The target was a bacterial EthD domain-containing protein.

Target sequence: MFTIRATYIPKDDMYFDKEYYVTHHLPLAKKLLSGHVNYIKLYAEFGTRVMMSENEFRSPGVFVLLVNSKTDVDDFNAFRTSDDVKPLRDDIKNYTNCVPEWTVAEVVM

Starting minibinder sequence: RRIRYKGADDPAAPRMAAHLAPRLARLGLEVVRPAPVDPRLAEAARRAERRRPIARLPGGQILLYLDPSGRYLYVANRYTNVIFVYEVRRR

Modelled complex:
């Protein structure tokens, strides 16, 4: 199993509209992904901080996709680089001016 | 937590002002310029924050505070601990 993450990187002039993200962007992502990527879980995290010492702020928002296999990761990468991603990409400005960092990790459960 | 004040010499201040401009216009306010940051700013900002914010942006992370004179706007981001400071006028 693998997690695919988009971690939005904070900056001093950042905005991140959580309400818009939850009510508009996530439903749109679920709709568009359902024809391209098989996933186990899709969720988001907001206001990521270091738990101890000063609770340093890390990210206003994180998108997470849990998938079964490397093939599913490759399908996501193909979607993300295709014209079919355009409605999601064009919607980003409606909730944030932050740029996401994309990562993948193996999951052992 | 450390609060960081940003104004006249910070390039992020004009970008944040541009983002806020439509909302400020609905409040009858216009940004004149990002304000100079000096030692007295922290006390003035704390006074403004003891009052009610004049607006809360959608998503609730950014709060707008106006000082009692109506000439200075403080834009507080709850995530970053950054406060942008602007000179404003009524429009």
């Amino acid at each position: 199993m693998f997690t695919i993450r988009a971690t939005y990187i904070p900056k001093d002039d950042m905005y991140f509209d959580k309400e818009y993200y939850v009510t508009h962007h996530l439903p749109l992502a679920k709709k568009l992904l359902s024809g391209h990527v098989n996933y186990i879980k899709l969720y988001a995290e907001f206001g990521t901080r270091v738990m101890m010492s000063e609770n340093e702020f890390r990210s206003p928002g994180v998108f997470v996709l849990l998938v079964n296999s490397k093939t599913d990761v490759d399908d996501f990468n193909a979607f993300r680089t295709s014209d079919d991603v355009k409605p999601l990409r064009d919607d980003i400005k409606n909730y944030t001016n932050c740029v996401p960092e994309w990562t993948v990790a193996e999951v052992v459960m | 937590r450390r609060i960081r004040y940003k104004g006249a010499d910070d390039p992020a201040a004009p970008r944040m002002a541009a983002h806020l401009a439509p909302r400020l216009a609905r409040l009858g306010l216009e940004v004149v310029r990002p304000a100079p940051v000096d030692p007295r700013l922290a006390e003035a900002a704390r006074r403004a924050e003891r009052r009610r914010p004049i607006a809360r942006l959608p998503g609730g992370q950014i709060l707008l505070y106006l000082d009692p004179s109506g000439r200075y706007l403080y834009v507080a981001n709850r995530y970053t601990n950054v406060i942008f400071v602007y000179e404003v006028r009524r429009r």

All structures and binding outcomes described here were computed, and none was measured experimentally.

The first variant combined R78L, in a binder loop, with N81R, in strand 6. In a word, its predicted binding was better than that of the starting design. Neither position made a persistent contact with the target before or after substitution, so the contacts did not explain the gain, and it could not be assigned to either change. Both substitutions were kept, and this variant became the current lead.

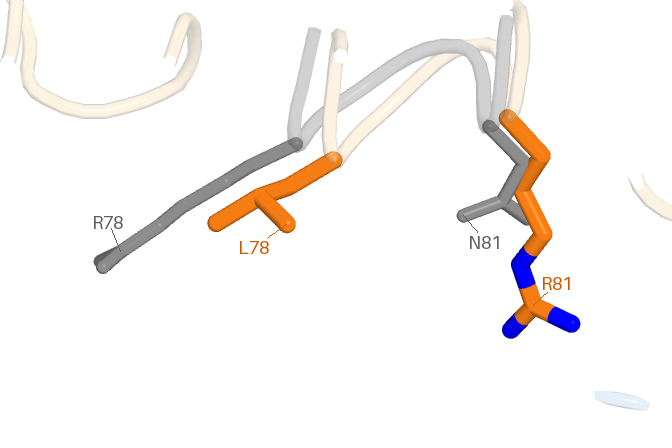
Close-up of R78L and N81R, with old side chains in gray and new ones in orange; target residues, blue in these close-ups, are too distant to appear here. Here and below, any dashes link polar atoms that lie close in one sampled model; the text follows the consensus of the predictions, so the two can differ.

For the binder carrying N77W in strand 5 and T80Y in the adjoining loop, predicted association was strongly disfavored relative to the current lead. Binder N77 had only grazed target M14, while T80 had packed against it. No reliable pose was obtained for the variant. Two large aromatic side chains may have crowded a site that accommodated small polar ones, although their effects were not separated. Both were discarded.

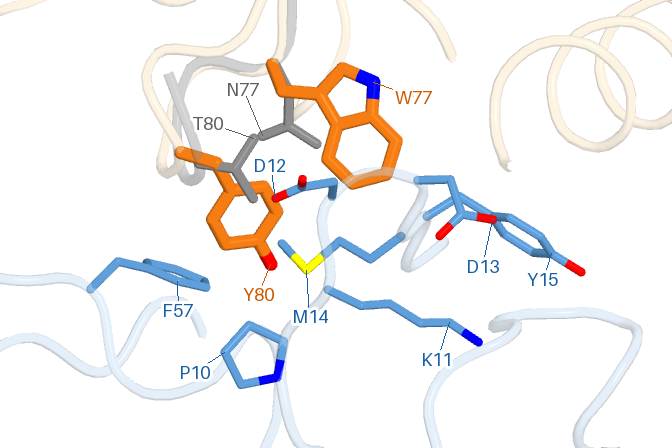
N77W and T80Y, with the variant superposed on the earlier pose, near target P10 to Y15 and F57.

In the variant with T80V in the same loop and V82F in strand 6, modelled binding was much weaker than in the current lead. Binder T80 had rested against target M14 and V82 against target D12, but the variant could not be placed with confidence. Valine preserves the shape of threonine while removing its hydroxyl, and phenylalanine needs considerably more room than valine. Either change could have been responsible, and neither was retained.

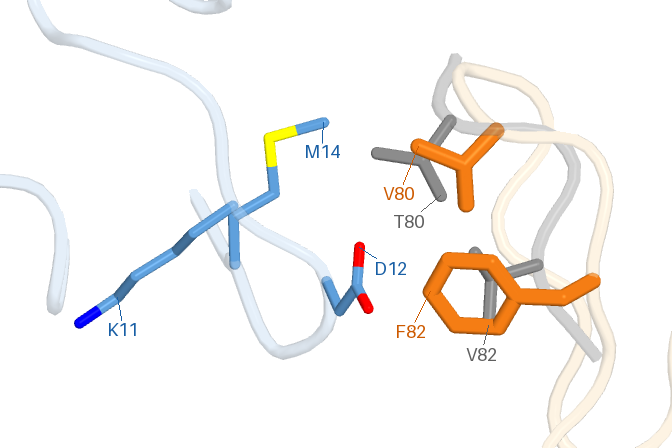
T80V and V82F beside target K11, D12 and M14.

Replacing two binder loop residues with glycine, P58G and Q61G, had a predicted effect that was, in short, a large improvement. Binder P58 had packed against target D17, and Q61 had hydrogen-bonded to the backbone of target F16. The glycines made only glancing contacts, G58 with target M14, F16 and P60, and G61 with target F57.

The pose also shifted. Binder G59 gained a backbone-to-backbone hydrogen bond with target G47, binder I62 moved from target Y15 to M14, and binder N77 gained a hydrogen bond to the backbone of target K11. Packing of binder K6 on target D12 and of binder Y79 on target G47 was lost. Glycine has no side chain and permits unusual backbone angles, so the pair may have let the loop approach more closely and the binder settle differently. The two substitutions were carried forward together in the current lead.

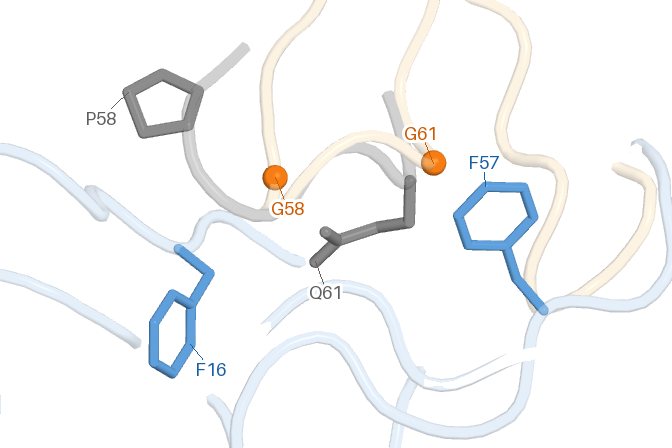
P58G and Q61G near target F16 and F57, with the old binder superposed on the new pose.

With the loop substitutions L78T and Y79W, association was computed to be far less favorable than for the current lead. In the lead's shifted pose, binder L78 packed against target F57, and binder Y79 lay among target P10, M14, F57, R58, S59 and P60. The variant yielded no dependable pose. Threonine offers less nonpolar surface to a phenyl ring, and tryptophan may have been too wide for the tyrosine site, but the pairing left the cause open. Both were dropped.

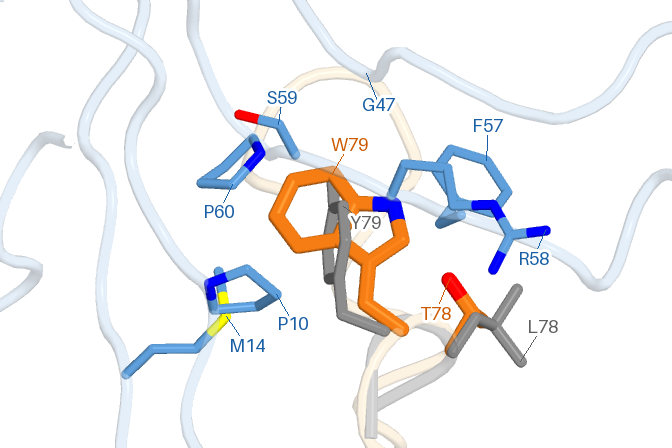
L78T and Y79W superposed on the earlier pose, with target P10, M14, G47 and F57 to P60.

In the G60A variant, altered within the binder's glycine-rich loop, the predicted interaction was much weaker than in the current lead. Binder G60 had lightly brushed target F57. The alanine instead packed against target M14, while binder F84 lost its packing on target D12. Even one methyl group may have disturbed the loop's conformation or close approach, outweighing the new contact. Glycine was retained.

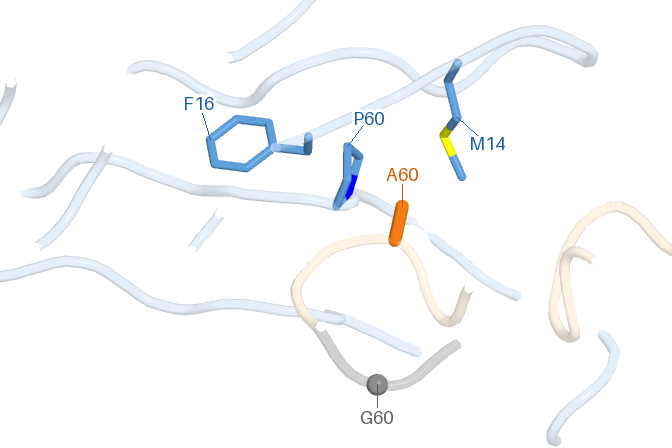
G60A near target M14, F16 and P60, with the old binder superposed on the new pose.

The combination of R4K in strand 1 and H19M in helix 1 was, put simply, worse than the current lead in predicted binding. Binder R4 had formed a salt bridge with target D12, which lysine did not sustain despite its equal charge. Methionine at position 19 packed against target Y15, as histidine had. The longer reach and broader charged group of arginine may have mattered, although a contribution from H19M could not be excluded. Neither was adopted.

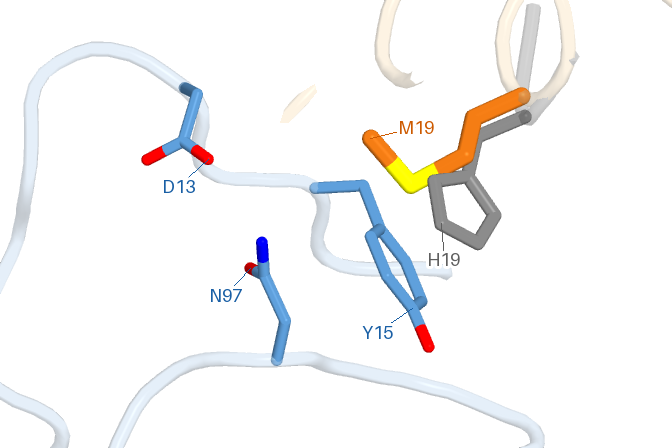
H19M with target D13, Y15 and N97.

For the binder carrying the loop substitution L78D, modelled association was heavily disfavored relative to the current lead. Leucine had packed against target F57, and with aspartate no pose could be assigned confidently. A short, charged side chain is a poor partner for a phenyl ring, and nearby target E54 may have added repulsion. This single substitution suggested that position 78 needed nonpolar character in the shifted pose, and leucine was kept.

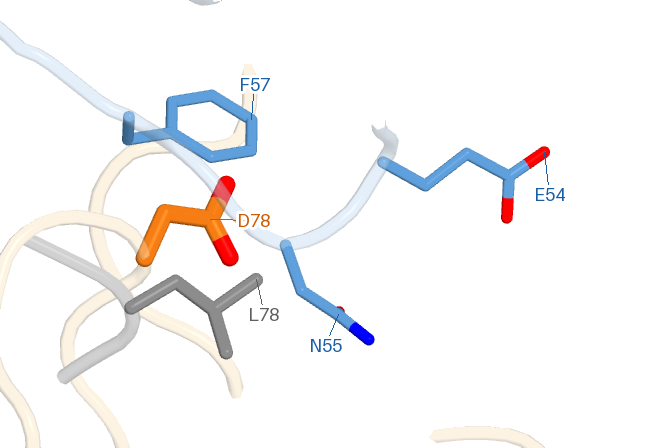
L78D superposed on the earlier pose, beside target E54, N55 and F57.

With T80I alone, in the same loop, binding was predicted to be far weaker than in the current lead. Binder T80 had packed against target P10, K11 and D12 and hydrogen-bonded to D12. The isoleucine variant had no well-defined pose. Isoleucine is branched like threonine but is larger and lacks the hydroxyl, so the site appeared to prefer a small polar residue. The earlier variants containing T80Y and T80V were consistent with this reading. Threonine was kept.

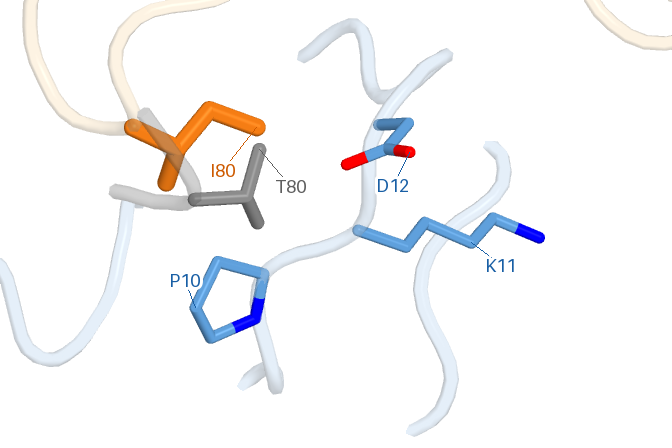
T80I beside target P10, K11 and D12.

The predicted effect of R4M and K6R, both in strand 1, was in a word unfavorable. Binder R4 and K6 had each formed a salt bridge with target D12. Arginine at position 6 preserved its bridge, but methionine at position 4 made no lasting contact, and the bridge between binder R15 and target D13 also disappeared. Reduced charge pairing with the two aspartates was a plausible cause, though the substitutions were not tested separately. The current lead was unchanged.

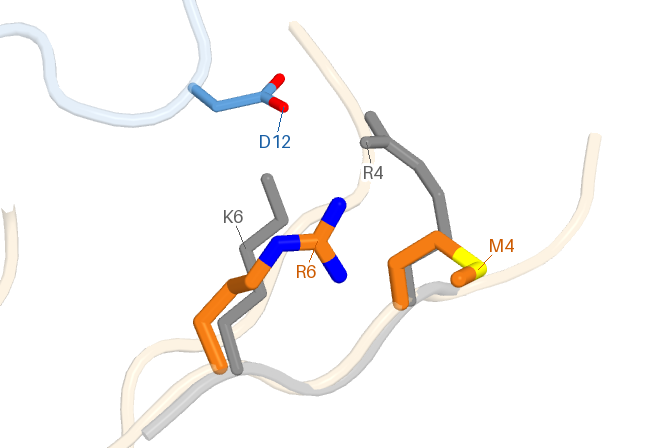
R4M and K6R with target D12.

For the binder with N77S in strand 5, computed association was far less favorable than for the current lead. Binder N77 had hydrogen-bonded to the backbone of target K11 and D12, whereas serine made no stable contact. Also lost were the hydrogen bonds from binder G59 to target G47 and from binder T80 to target D12, along with the packing of binder I62 on target M14. A new salt bridge between binder R23 and target D17 did not compensate. Serine was probably too short to replace an amide that helped position the wider interface, and asparagine was retained.

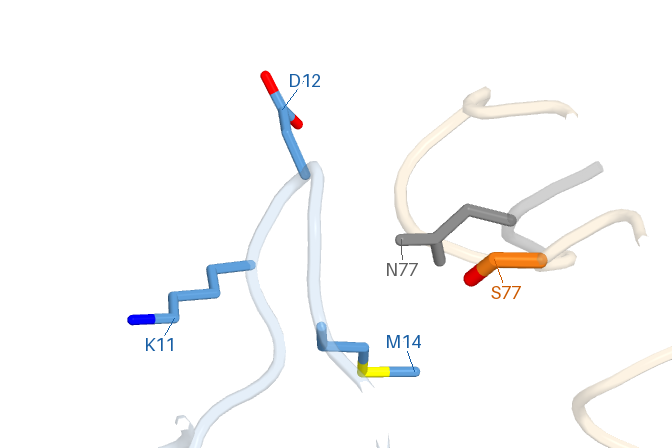
N77S near target K11, D12 and M14.

In the variant combining R4L in strand 1 with the loop substitution Y79M, predicted binding was much weaker than in the current lead. Leucine gave up the salt bridge to target D12. Methionine kept the tyrosine's contacts except that with target R58. Elsewhere, binder R26 gained a salt bridge with target E19 and binder L78 gained packing on target N55. However, binder R15 lost its bridge to target D13, I62 its packing on target M14, and N77 its hydrogen bond to the backbone of target D12. Both the missing charge and the missing ring could have contributed, and neither substitution was kept.

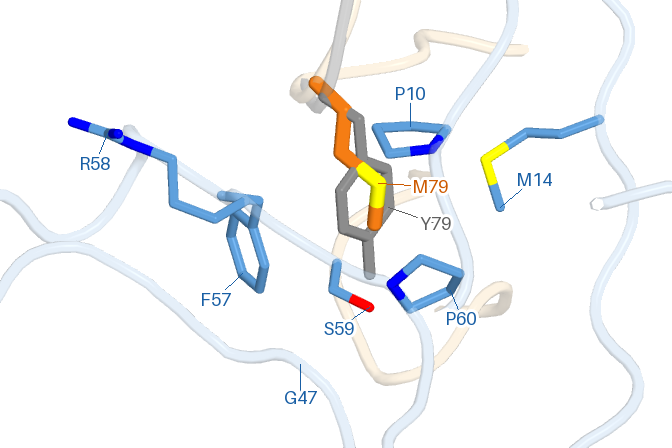
Y79M among target P10, M14, G47 and F57 to P60.

The single loop substitution Y79V was, in brief, far worse than the current lead in the predictions. Tyrosine had spanned target P10, M14 and the F57 to P60 segment, and the valine variant could not be positioned reliably. A short, branched side chain presumably could not reach across this site as a flat aromatic ring did. Tyrosine was retained.

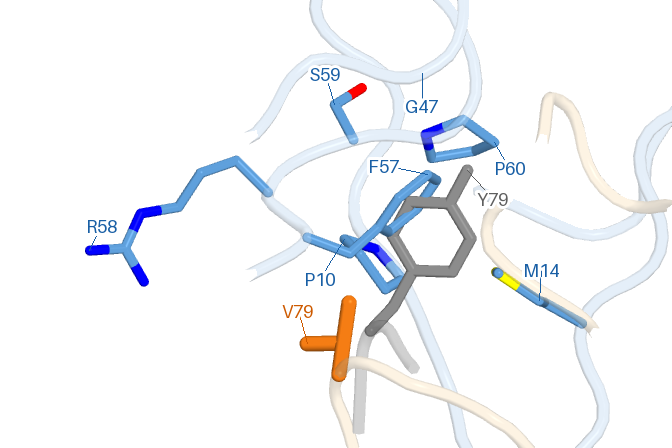
Y79V among target P10, M14, G47 and F57 to P60.

For the binder carrying R26Q in helix 1 and Y79W in the loop, predicted association was strongly disfavored relative to the current lead. Binder R26 had made no consistent target contact, whereas Y79 had been extensively packed, and the variant gave no credible pose. Tryptophan was never tested alone, but its presence in two poorly performing variants suggested that the site required the particular shape of tyrosine, or its hydroxyl, beyond aromatic character. Both substitutions were discarded.

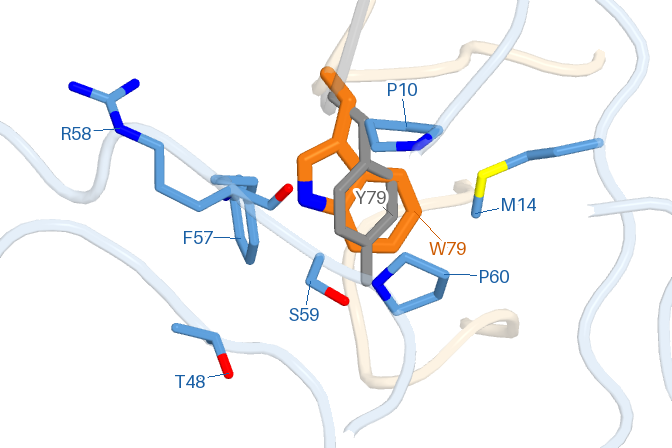
Y79W among target P10, M14, T48 and F57 to P60.

In the N77Y variant, altered in strand 5, the modelled interaction was far weaker than in the current lead. Asparagine had hydrogen-bonded to the backbone of target K11 and D12, and the pose with tyrosine was uncertain. Tyrosine can form hydrogen bonds, but its hydroxyl sits at the far end of a bulky ring. Together with N77S and the variant containing N77W, this result pointed to a need for both the length and the amide of asparagine, which was kept.

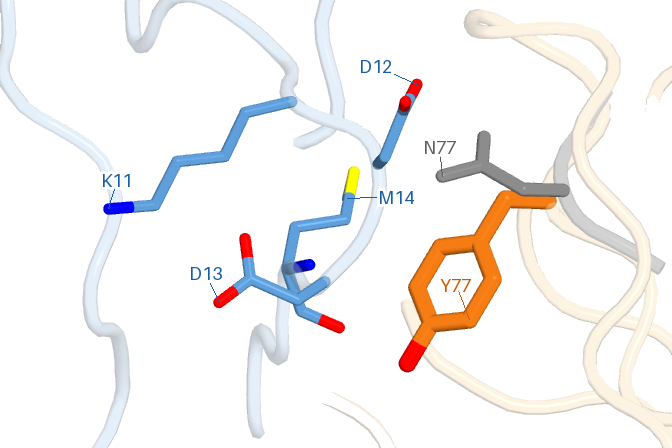
N77Y superposed on the earlier pose, near target K11, D12, D13 and M14.

The predicted effect of P14A, in helix 1, was in a word favorable. Neither proline nor alanine contacted the target persistently. Nearby, binder H19 gained a hydrogen bond to the backbone of target D13, while binder A12 lost its packing on that residue. Alanine generally suits a helix better than proline and may have allowed a local adjustment, so the benefit was probably indirect. This variant became the current lead.

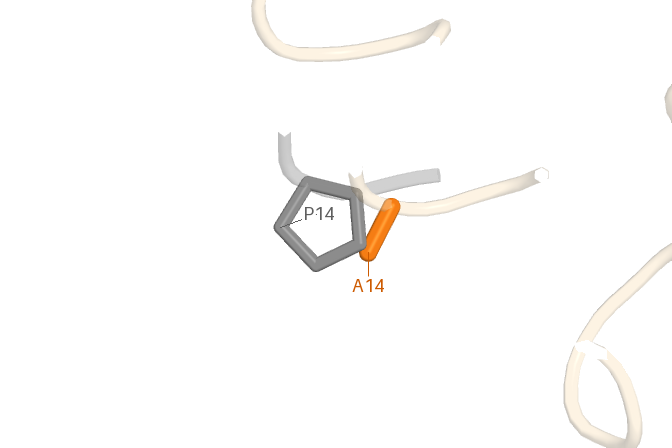
P14A, with no target residue near enough to be drawn.

The best design overall carried P14A, P58G, Q61G, R78L and N81R. It was predicted to bind far better than the starting design, and its interface was modelled with confidence.

Final minibinder sequence: RRIRYKGADDPAAARMAAHLAPRLARLGLEVVRPAPVDPRLAEAARRAERRRPIARLGGGGILLYLDPSGRYLYVANLYTRVIFVYEVRRR

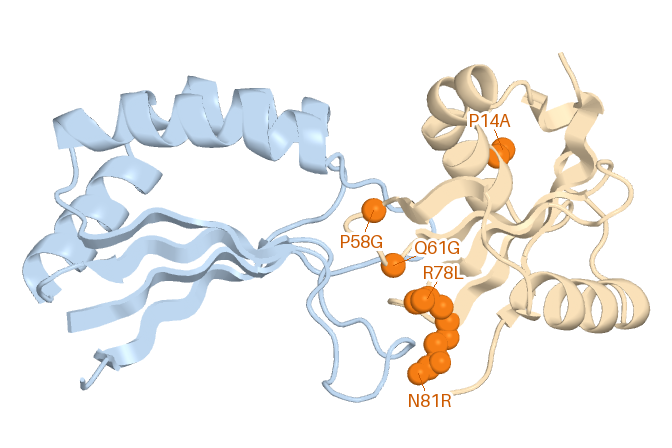
The whole final complex, with the target in pale blue, the binder in pale orange and side chains that differ from the start as orange spheres.

The predictions favored a binder that engaged the target's P10 to Y15 loop together with its F57 to P60 segment. Binder positions 77 to 80 appeared central: an asparagine to hydrogen-bond to the backbone of target K11 and D12, a nonpolar leucine against target F57, a tyrosine spanning both target loops, and a small hydroxyl-bearing threonine at target D12. Glycines at binder positions 58 to 61 were also favored, with G59 pairing with the backbone of target G47 and the adjacent I62 packing on target M14.

Around this core, the preferred design met target D12 with the positive charges of binder R4 and K6 and with packing from V82 and F84. Binder R15, M16 and H19 engaged target D13, H19 also packed on target Y15, and alanine was preferred to proline at binder position 14. The predictions argued against shortening or enlarging N77 or Y79, placing an acidic residue at 78, making 80 larger and nonpolar, or adding a side chain at 60. Every variant lacking R4 also fared worse, although each carried a second substitution.